# Designing a minibinder against the ACT domain protein BPUM_2431

The surface this binder covers on BPUM_2431, a UPF0735 ACT domain-containing protein from Bacillus pumilus, combines short strands rich in aromatic and aliphatic residues with neighbouring loops and helices that carry many charges. Every structure and outcome described here is a computed prediction, and none has been measured in an experiment.

Target sequence: MKEETFYLVREDVLPDAMRKTLEVKKLLDRKKADSVADAVQQADLSRSAFYKYRDAVFPFYTMVKEQIITLFFHLEDRSGALSRLLQIVADSGCNVLSIHQTIPLQGRANVTLSISTAGMADDINTVMNQLRKLEFVEKVEILGSGA

Starting binder, 68 residues: SLNLYFVSPAAAEEGGDDEEEEEELLSSSEQILLEFEQFLVERYGSIYLDSMEAYVEAFSEFWNRRRQ

Computed backbone of the complex, before any changes:
């Protein structure tokens, strides 16, 4: 039994054969090629090279791209607070799917926000850090996947 | 914007040309993504981990387990 170890590698340092392998996978997944033979010809890659690298390279962002996540906020109840946090989420490329806000108690409210990350331009940690910097946000966390 | 890829140098050494693999390929690379997401939820309770190193370890574990 052979253990495989994976590493995260930037796109700009991938060997050409691996980059073409990813293109072949994309052609097949999008049904822009009818067969492996057709896809490898389109990508200018040999079939043997494709099978050599097929299980050696996978896109990371594709693996998390179409996930629904739930964010929890503990906010000060202030005019415009919800609008400002929603603007940051929308500017990151996420779609808001649902919003649940509690009735404010002692000037504070909880908001639960379900978002689709399919269009996200930044990683989630960047967005979380931007949300944590809002003056009316006391706490923000990811509760889990709504998938 | 960050475009990252999981890469295994050891898998590249196995080489071999097998016509039967075309049928396995048609079972969709998108299925692997679904399986990995399910693995993350089962193993860690979330598809969001604390670091890129955690994703590397998780994918390596997932892939080795999947081959079993």
């Amino acid at each position: 039994m052979k253990e495989e170890t994976f590493y995260l590698v930037r796109e700009d340092v991938l060997p050409d054969a691996m980059r073409k392998t990813l293109e072949v996978k994309k052609l097949l997944d999008r049904k822009k090629a009818d067969s492996v033979a057709d896809a490898v010809q389109q990508a200018d890659l040999s079939r043997s090279a494709f099978y050599k690298y097929r299980d050696a390279v996978f896109p990371f962002y594709t693996m998390v791209k179409e996930q629904i996540i739930t964010l929890f906020f503990h906010l000060e109840d202030r005019s415009g607070a919800l609008s400002r946090l929603l603007q940051i989420v929308a500017d990151s490329g996420c779609n808001v799917l649902s919003i649940h806000q509690t009735i404010p108690l002692q000037g504070r409210a909880n908001v639960t926000l379900s978002i689709s990350t399919a269009g996200m331009a930044d990683d989630i940690n960047t967005v979380m850090n931007q949300l944590r910097k809002l003056e009316f946000v006391e706490k923000v966390e990811i509760l889990g996947s709504g998938a | 914007s960050l475009n990252l890829y999981f890469v295994s140098p050891a898998a590249a050494e196995e080489g071999g040309d097998d016509e039967e693999e075309e049928e396995e390929l048609l079972s969709s690379s998108e299925q692997i993504l679904l399986e990995f997401e399910q693995f993350l939820v089962e193993r860690y309770g979330s598809i969001y981990l604390d670091s890129m190193e955690a994703y590397v370890e998780a994918f390596s574990e997932f892939w080795n387990r999947r081959r079993q």

Each step makes substitutions in the parent, meaning the best design so far.

Step 1. The L33Q variant is predicted to outperform the starting design in binding, and becomes the parent. The starting binder cannot be placed reliably on the target, whereas Gln33, in the binder's first helix, now rests against target Tyr61. With no dependable earlier pose, the cause of the gain is uncertain.

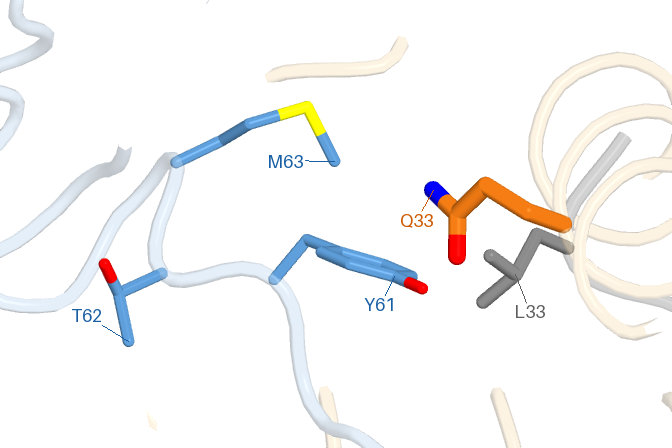
L33Q beside target Tyr61, Thr62 and Met63, with the old side chain gray, the new one orange and target residues blue. The close-ups each come from a single predicted structure, whose polar contacts are dashed; the description keeps to bonds found in a majority of the models.

Step 2. P9K with L26Y seems to leave predicted affinity intact, so the parent stays. Lys9 keeps this binder loop against target Tyr7 and adds a backbone hydrogen bond with target Thr5, plausibly because it has the amide hydrogen that proline lacks. The pose shifts, and Tyr26 loses the contact that leucine makes with target Arg54.

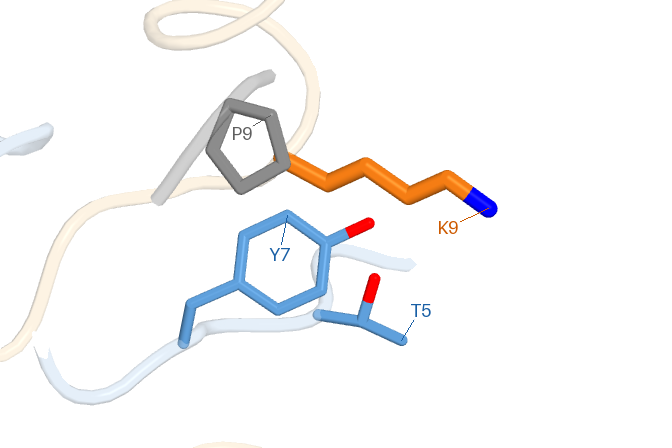
P9K beside target Thr5 and Tyr7.

Step 3. If Y48F and M52P are introduced, binding is expected to stay about the same, and neither is kept. Binder loop residue 48 moves from target Met63 to Glu66 and Gln67. In the second helix, Pro52 only grazes target Leu8, but binder Leu4 picks up that contact, perhaps compensating.

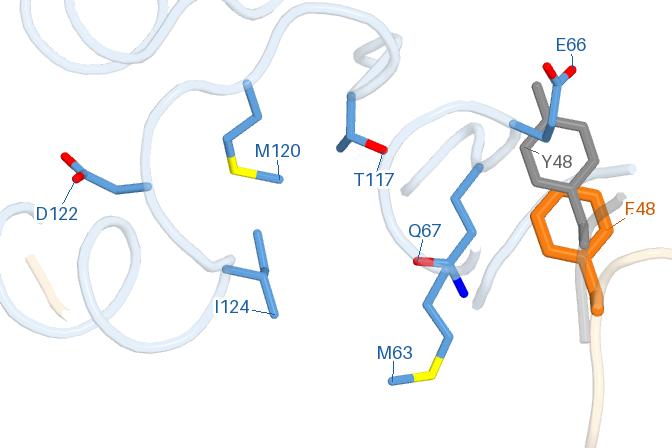
Y48F with target residues including Met63, Glu66 and Gln67.

Step 4. With G16A, S29D and V56A in place, the modelled binder plausibly binds better, and all three are carried forward. Binder residue 29 trades hydrogen bonds to the target's Asp29 for a salt bridge with target Lys25 and packing against Lys25 and Pro59. Binder Ala16 makes no lasting contact, while binder Ala56 keeps target Tyr7 but loses Leu8. The charge pair is an attractive explanation, though it is not tested alone.

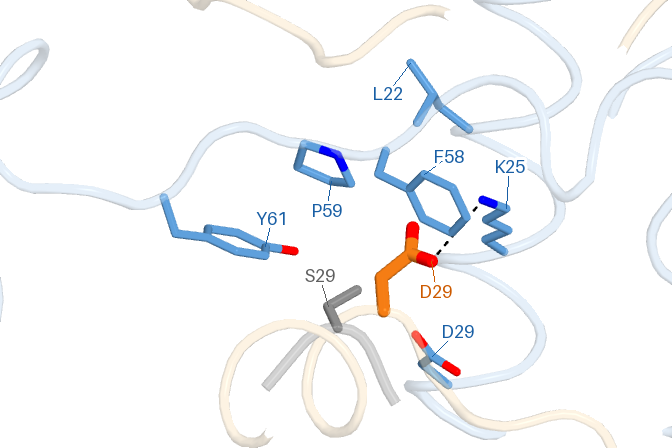
S29D with target residues including Lys25, Asp29 and Pro59.

Step 5. Following A12L, E23R and L26Y, the binder is predicted to bind about as tightly as the parent, which stays. These loop substitutions extend Leu12 to target Met18 and Tyr26 to target Asp55. Arg23 retains a hydrogen bond to target Tyr51 but brings positive charge near target Arg47, which may offset the added packing.

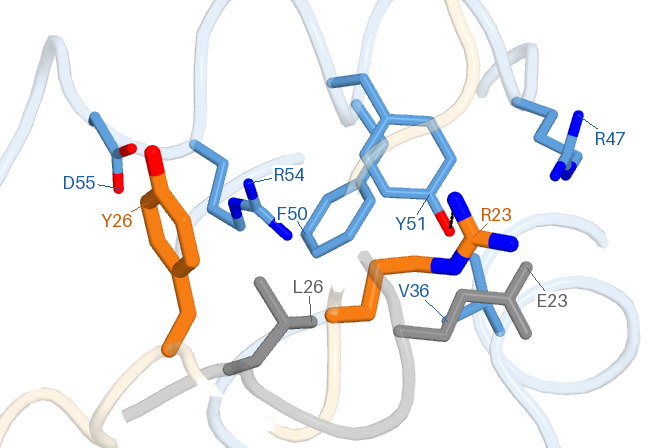
E23R and L26Y near target Arg47, Tyr51, Arg54 and Asp55.

Step 6. E21A, L26Y and M52F earn a flag for a possible slight gain in computed affinity, and enter the parent. Phe52 keeps target Leu8 and adds Phe60, a hydrophobic pairing that should suit an aromatic ring. Ala21 merely brushes target Tyr51 and Arg54, and Tyr26 lies against Arg54 as leucine does. Their contributions cannot be separated.

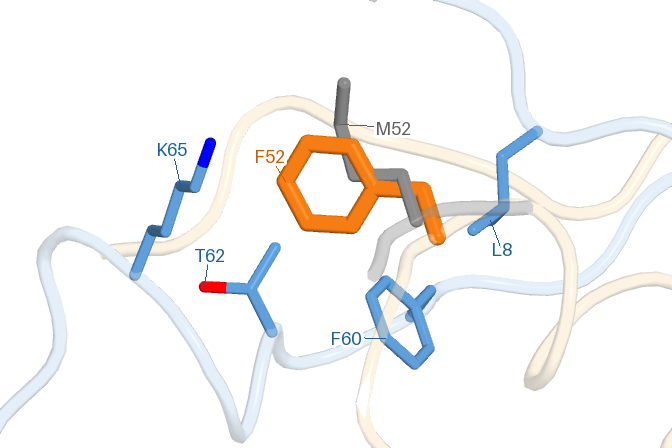
M52F beside target Leu8, Phe60, Thr62 and Lys65.

Step 7. The variant with P9K and E24R parallels the parent in predicted binding and is set aside. Lys9 again bonds to the backbone of target Thr5, while binder Ser8 loses its own bond there. Arg24, replacing an unengaged loop glutamate, forms a salt bridge with target Asp55 but sits near target Arg54, so attraction and repulsion may balance.

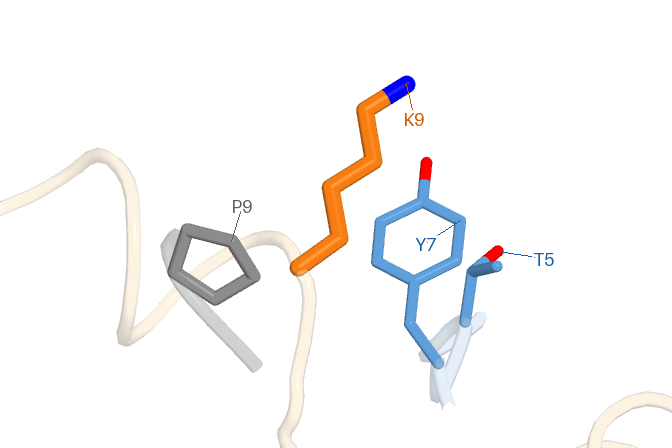
P9K next to target Thr5 and Tyr7.

Step 8. L4P with Q33N appears to leave modelled affinity unchanged, and the parent stands. In the binder's strand, Leu4 contacts target Arg10 and Phe60 and shares a backbone hydrogen bond with the latter; proline exchanges all this for target Leu8. Asn33 meets target Tyr61, whereas this parent's Gln33 only skims Pro59 and Met63, so one change may mask the other.

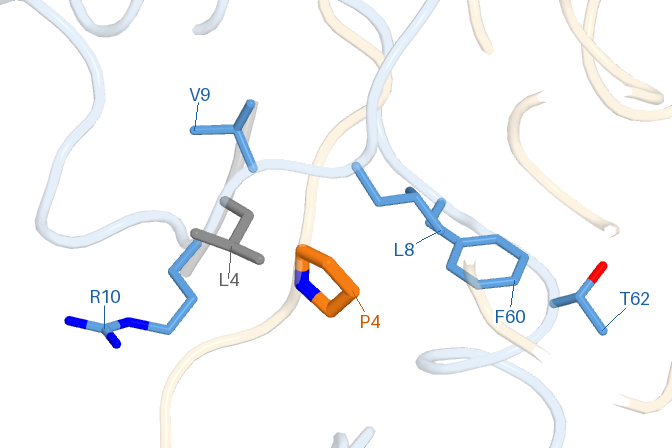
L4P with target residues including Leu8, Arg10 and Phe60.

Step 9. If P9K is introduced alone, binding is expected to stay about the same, so it is not adopted. The backbone bond to target Thr5 appears as the bond from binder Ser8 disappears, suggesting an even trade.

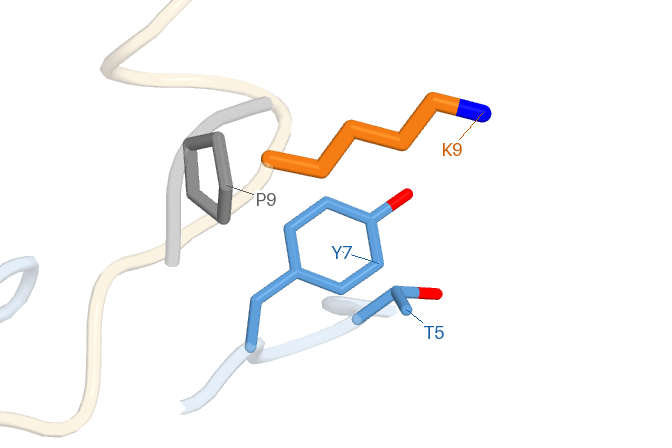
P9K against target Thr5 and Tyr7.

Step 10. With F6L, F52P and W63Y in place, the binder is predicted to bind far worse, and all are discarded. Binder Leu6 keeps its strand's backbone bond but loses packing against target Phe58 and Phe60. Pro52 leaves target Leu8 and Phe60 for Val64, and Tyr63 loses target Asp55. Thinner aromatic packing is a likely cause, although no single substitution can be blamed, and Pro52 is tolerated in step 3.

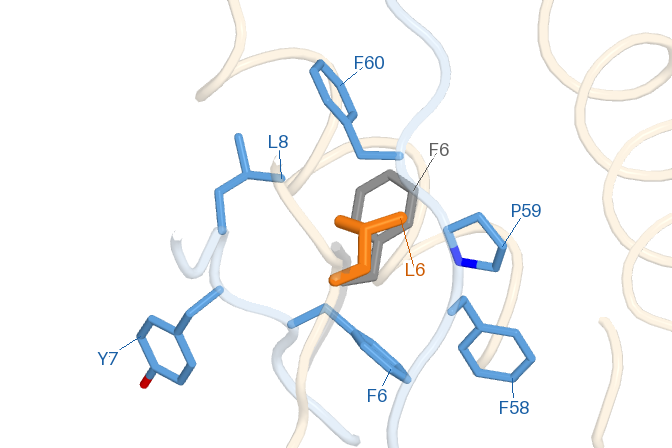
F6L among target residues including Phe6, Leu8, Phe58 and Phe60.

Step 11. Following P9L, the binder is expected to bind about as tightly as the parent, which is retained. Like lysine, leucine keeps target Tyr7 and gains the backbone bond to target Thr5 while binder Ser8 loses its own. That exchange evidently needs no positive charge.

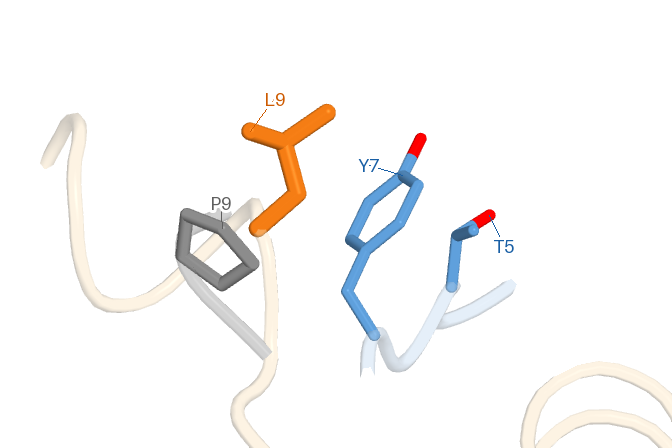
P9L near target Thr5 and Tyr7, with the old binder laid onto the new pose.

Step 12. V7L with S51W is flagged for a possible loss of computed affinity and is dropped. Strand residue Leu7 preserves valine's contacts with target Tyr7, Val9 and Met18, and loop residue 51 has no stable contact before or after. These positions do not explain the result directly, though binder Tyr5 loses target Val57 and binder Phe52 loses target Leu8.

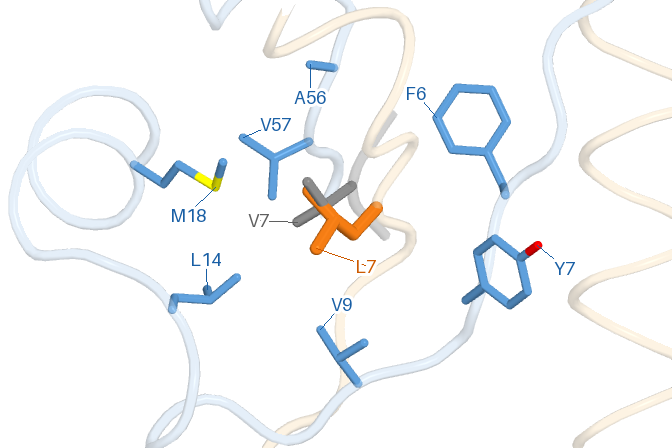
V7L with target residues including Tyr7, Val9 and Met18.

Step 13. The variant with L2P and A12L slightly outperforms the parent in predicted binding and replaces it. Neither new loop residue touches the target consistently, and alanine's contact with target Tyr53 is gone, although binder Ala11 now reaches that ring. The contacts offer no clear reason for the gain.

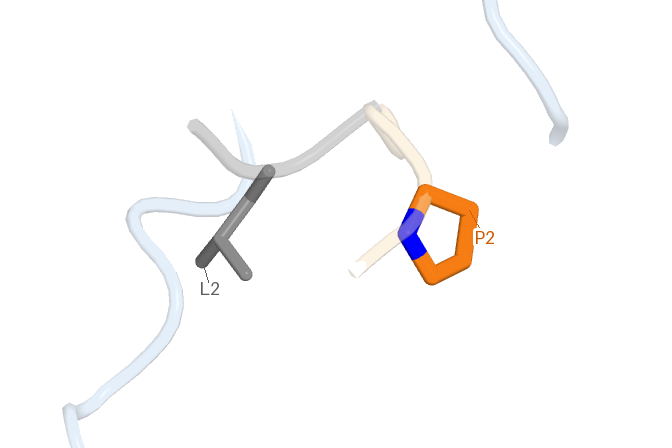
L2P with the old binder laid onto the new pose and no target residue close enough to draw.

Step 14. S8Q, P9S and Q33W seem to leave predicted affinity intact, and are not kept. Gln8 adds a hydrogen bond to target Glu4, Ser9 bonds to target Thr5, and Trp33 spans target Phe60 as well as Tyr61. Binder Tyr55 loses target Met63. Added contacts do not guarantee a better design.

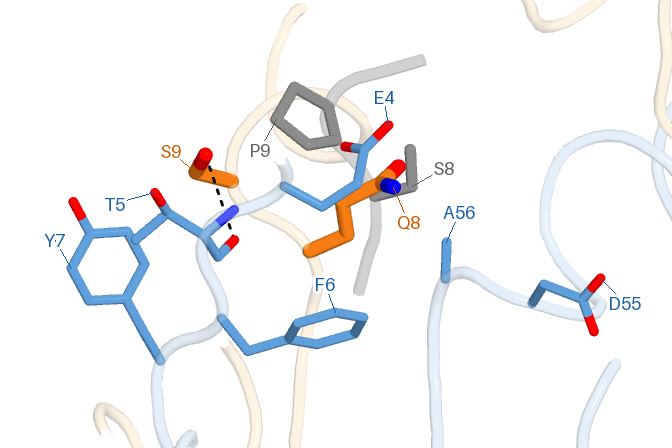
S8Q and P9S with target residues including Glu4, Thr5, Tyr7 and Ala56.

Step 15. If D18G is introduced, modelled binding stays about the same, and so the parent remains. Binder Asp18 only grazes target Tyr51, and glycine is similarly loose beside Ser48, Tyr51 and Lys52. This loop side chain probably contributes little.

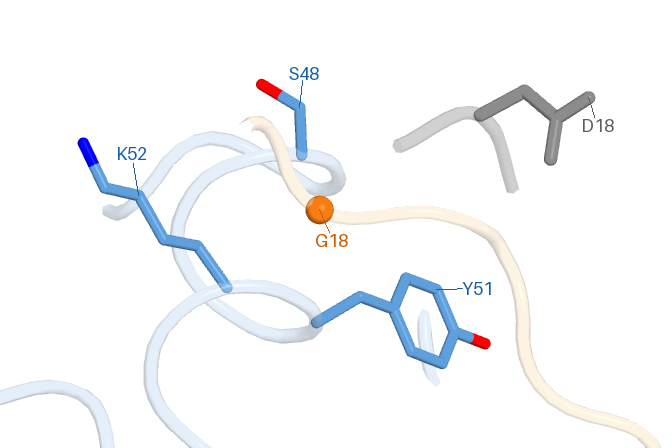
D18G near target Ser48, Tyr51 and Lys52, with the old binder laid onto the new pose.

Step 16. With E24R and E37Q in place, the modelled binder plausibly binds better and becomes the parent. Glu24 hardly reaches target Arg54, whereas Arg24 pairs with target Asp55 despite the nearby positive charge. Gln37 stays on target Met63, and binder Glu22 gains a salt bridge with target Arg47. The same Arg24 pairing brings no net gain in step 7, so Gln37 or the changed background may matter.

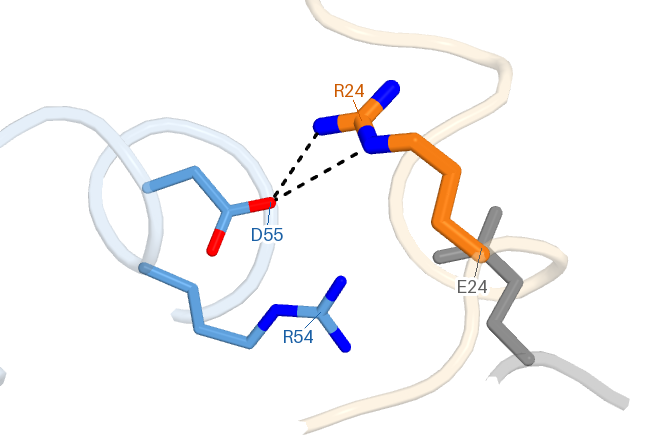
E24R beside target Arg54 and Asp55.

Step 17. Following Q33L, the binder is predicted to bind less tightly, so glutamine stays. Leucine leaves target Tyr61 for Thr62, Met63 and Glu66, and the distant binder residues Leu12 and Tyr26 lose contacts. Together with step 1, this suggests that leucine seats the binder less favorably. Polarity alone is an unlikely explanation, since tryptophan is tolerated in step 14.

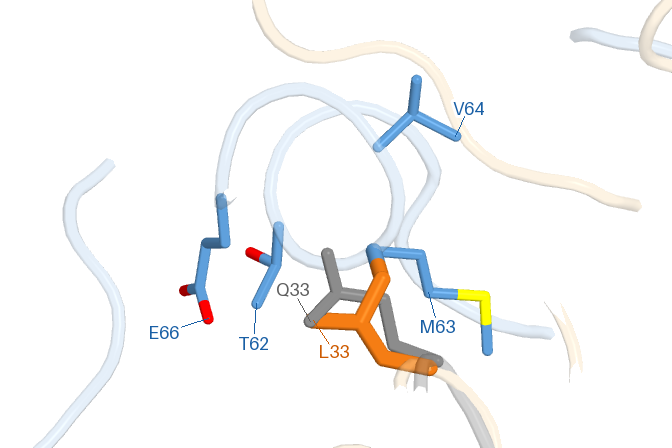
Q33L near target Thr62, Met63, Val64 and Glu66, with the old binder laid onto the new pose.

Step 18. P9K draws a flag for a possible slight gain in predicted affinity, and is kept. Lys9 again adds the backbone bond to target Thr5 while staying on Tyr7. This time binder Ser8 loses no bond to Thr5, having shed it in step 13, which may turn the earlier trade into a small net benefit.

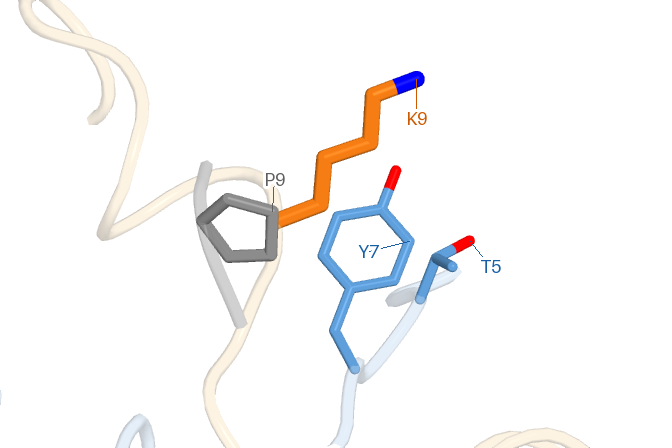
P9K alongside target Thr5 and Tyr7.

The design from step 18 is the best overall, with a confident interface and far better predicted binding than the start. It carries L2P, P9K, A12L, G16A, E21A, E24R, L26Y, S29D, L33Q, E37Q, M52F and V56A.

Final binder: SPNLYFVSKAALEEGADDEEAEERLYSSDEQIQLEFQQFLVERYGSIYLDSFEAYAEAFSEFWNRRRQ

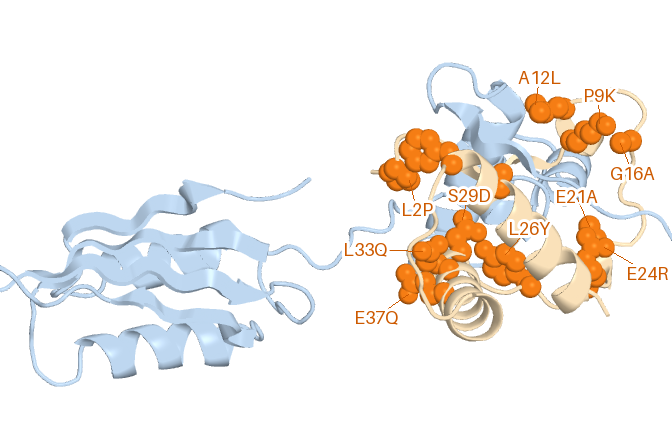
The final complex, with the target pale blue, the binder pale orange and side chains that differ from the start as orange spheres.

The predictions favor a binder strand, Leu4 through Ser8, that pairs its backbone with the target stretches around Tyr7 and Phe58. Large hydrophobic side chains surround this pairing: binder Phe6, Phe52, Phe59 and Trp63 together cover target Phe6, Leu8, Phe58 and Phe60. Glutamine is preferred to leucine at binder position 33, by target Tyr61, and lysine at position 9 can help slightly, probably through its backbone. Around this core, the favored designs place an acid at binder position 29 opposite target Lys25 and arginine at 24 opposite target Asp55, though neither is tested alone. The predictions argue against Leu33, against combining Leu7 with Trp51, and most strongly against shrinking the aromatic side chains at binder positions 6, 52 and 63 together.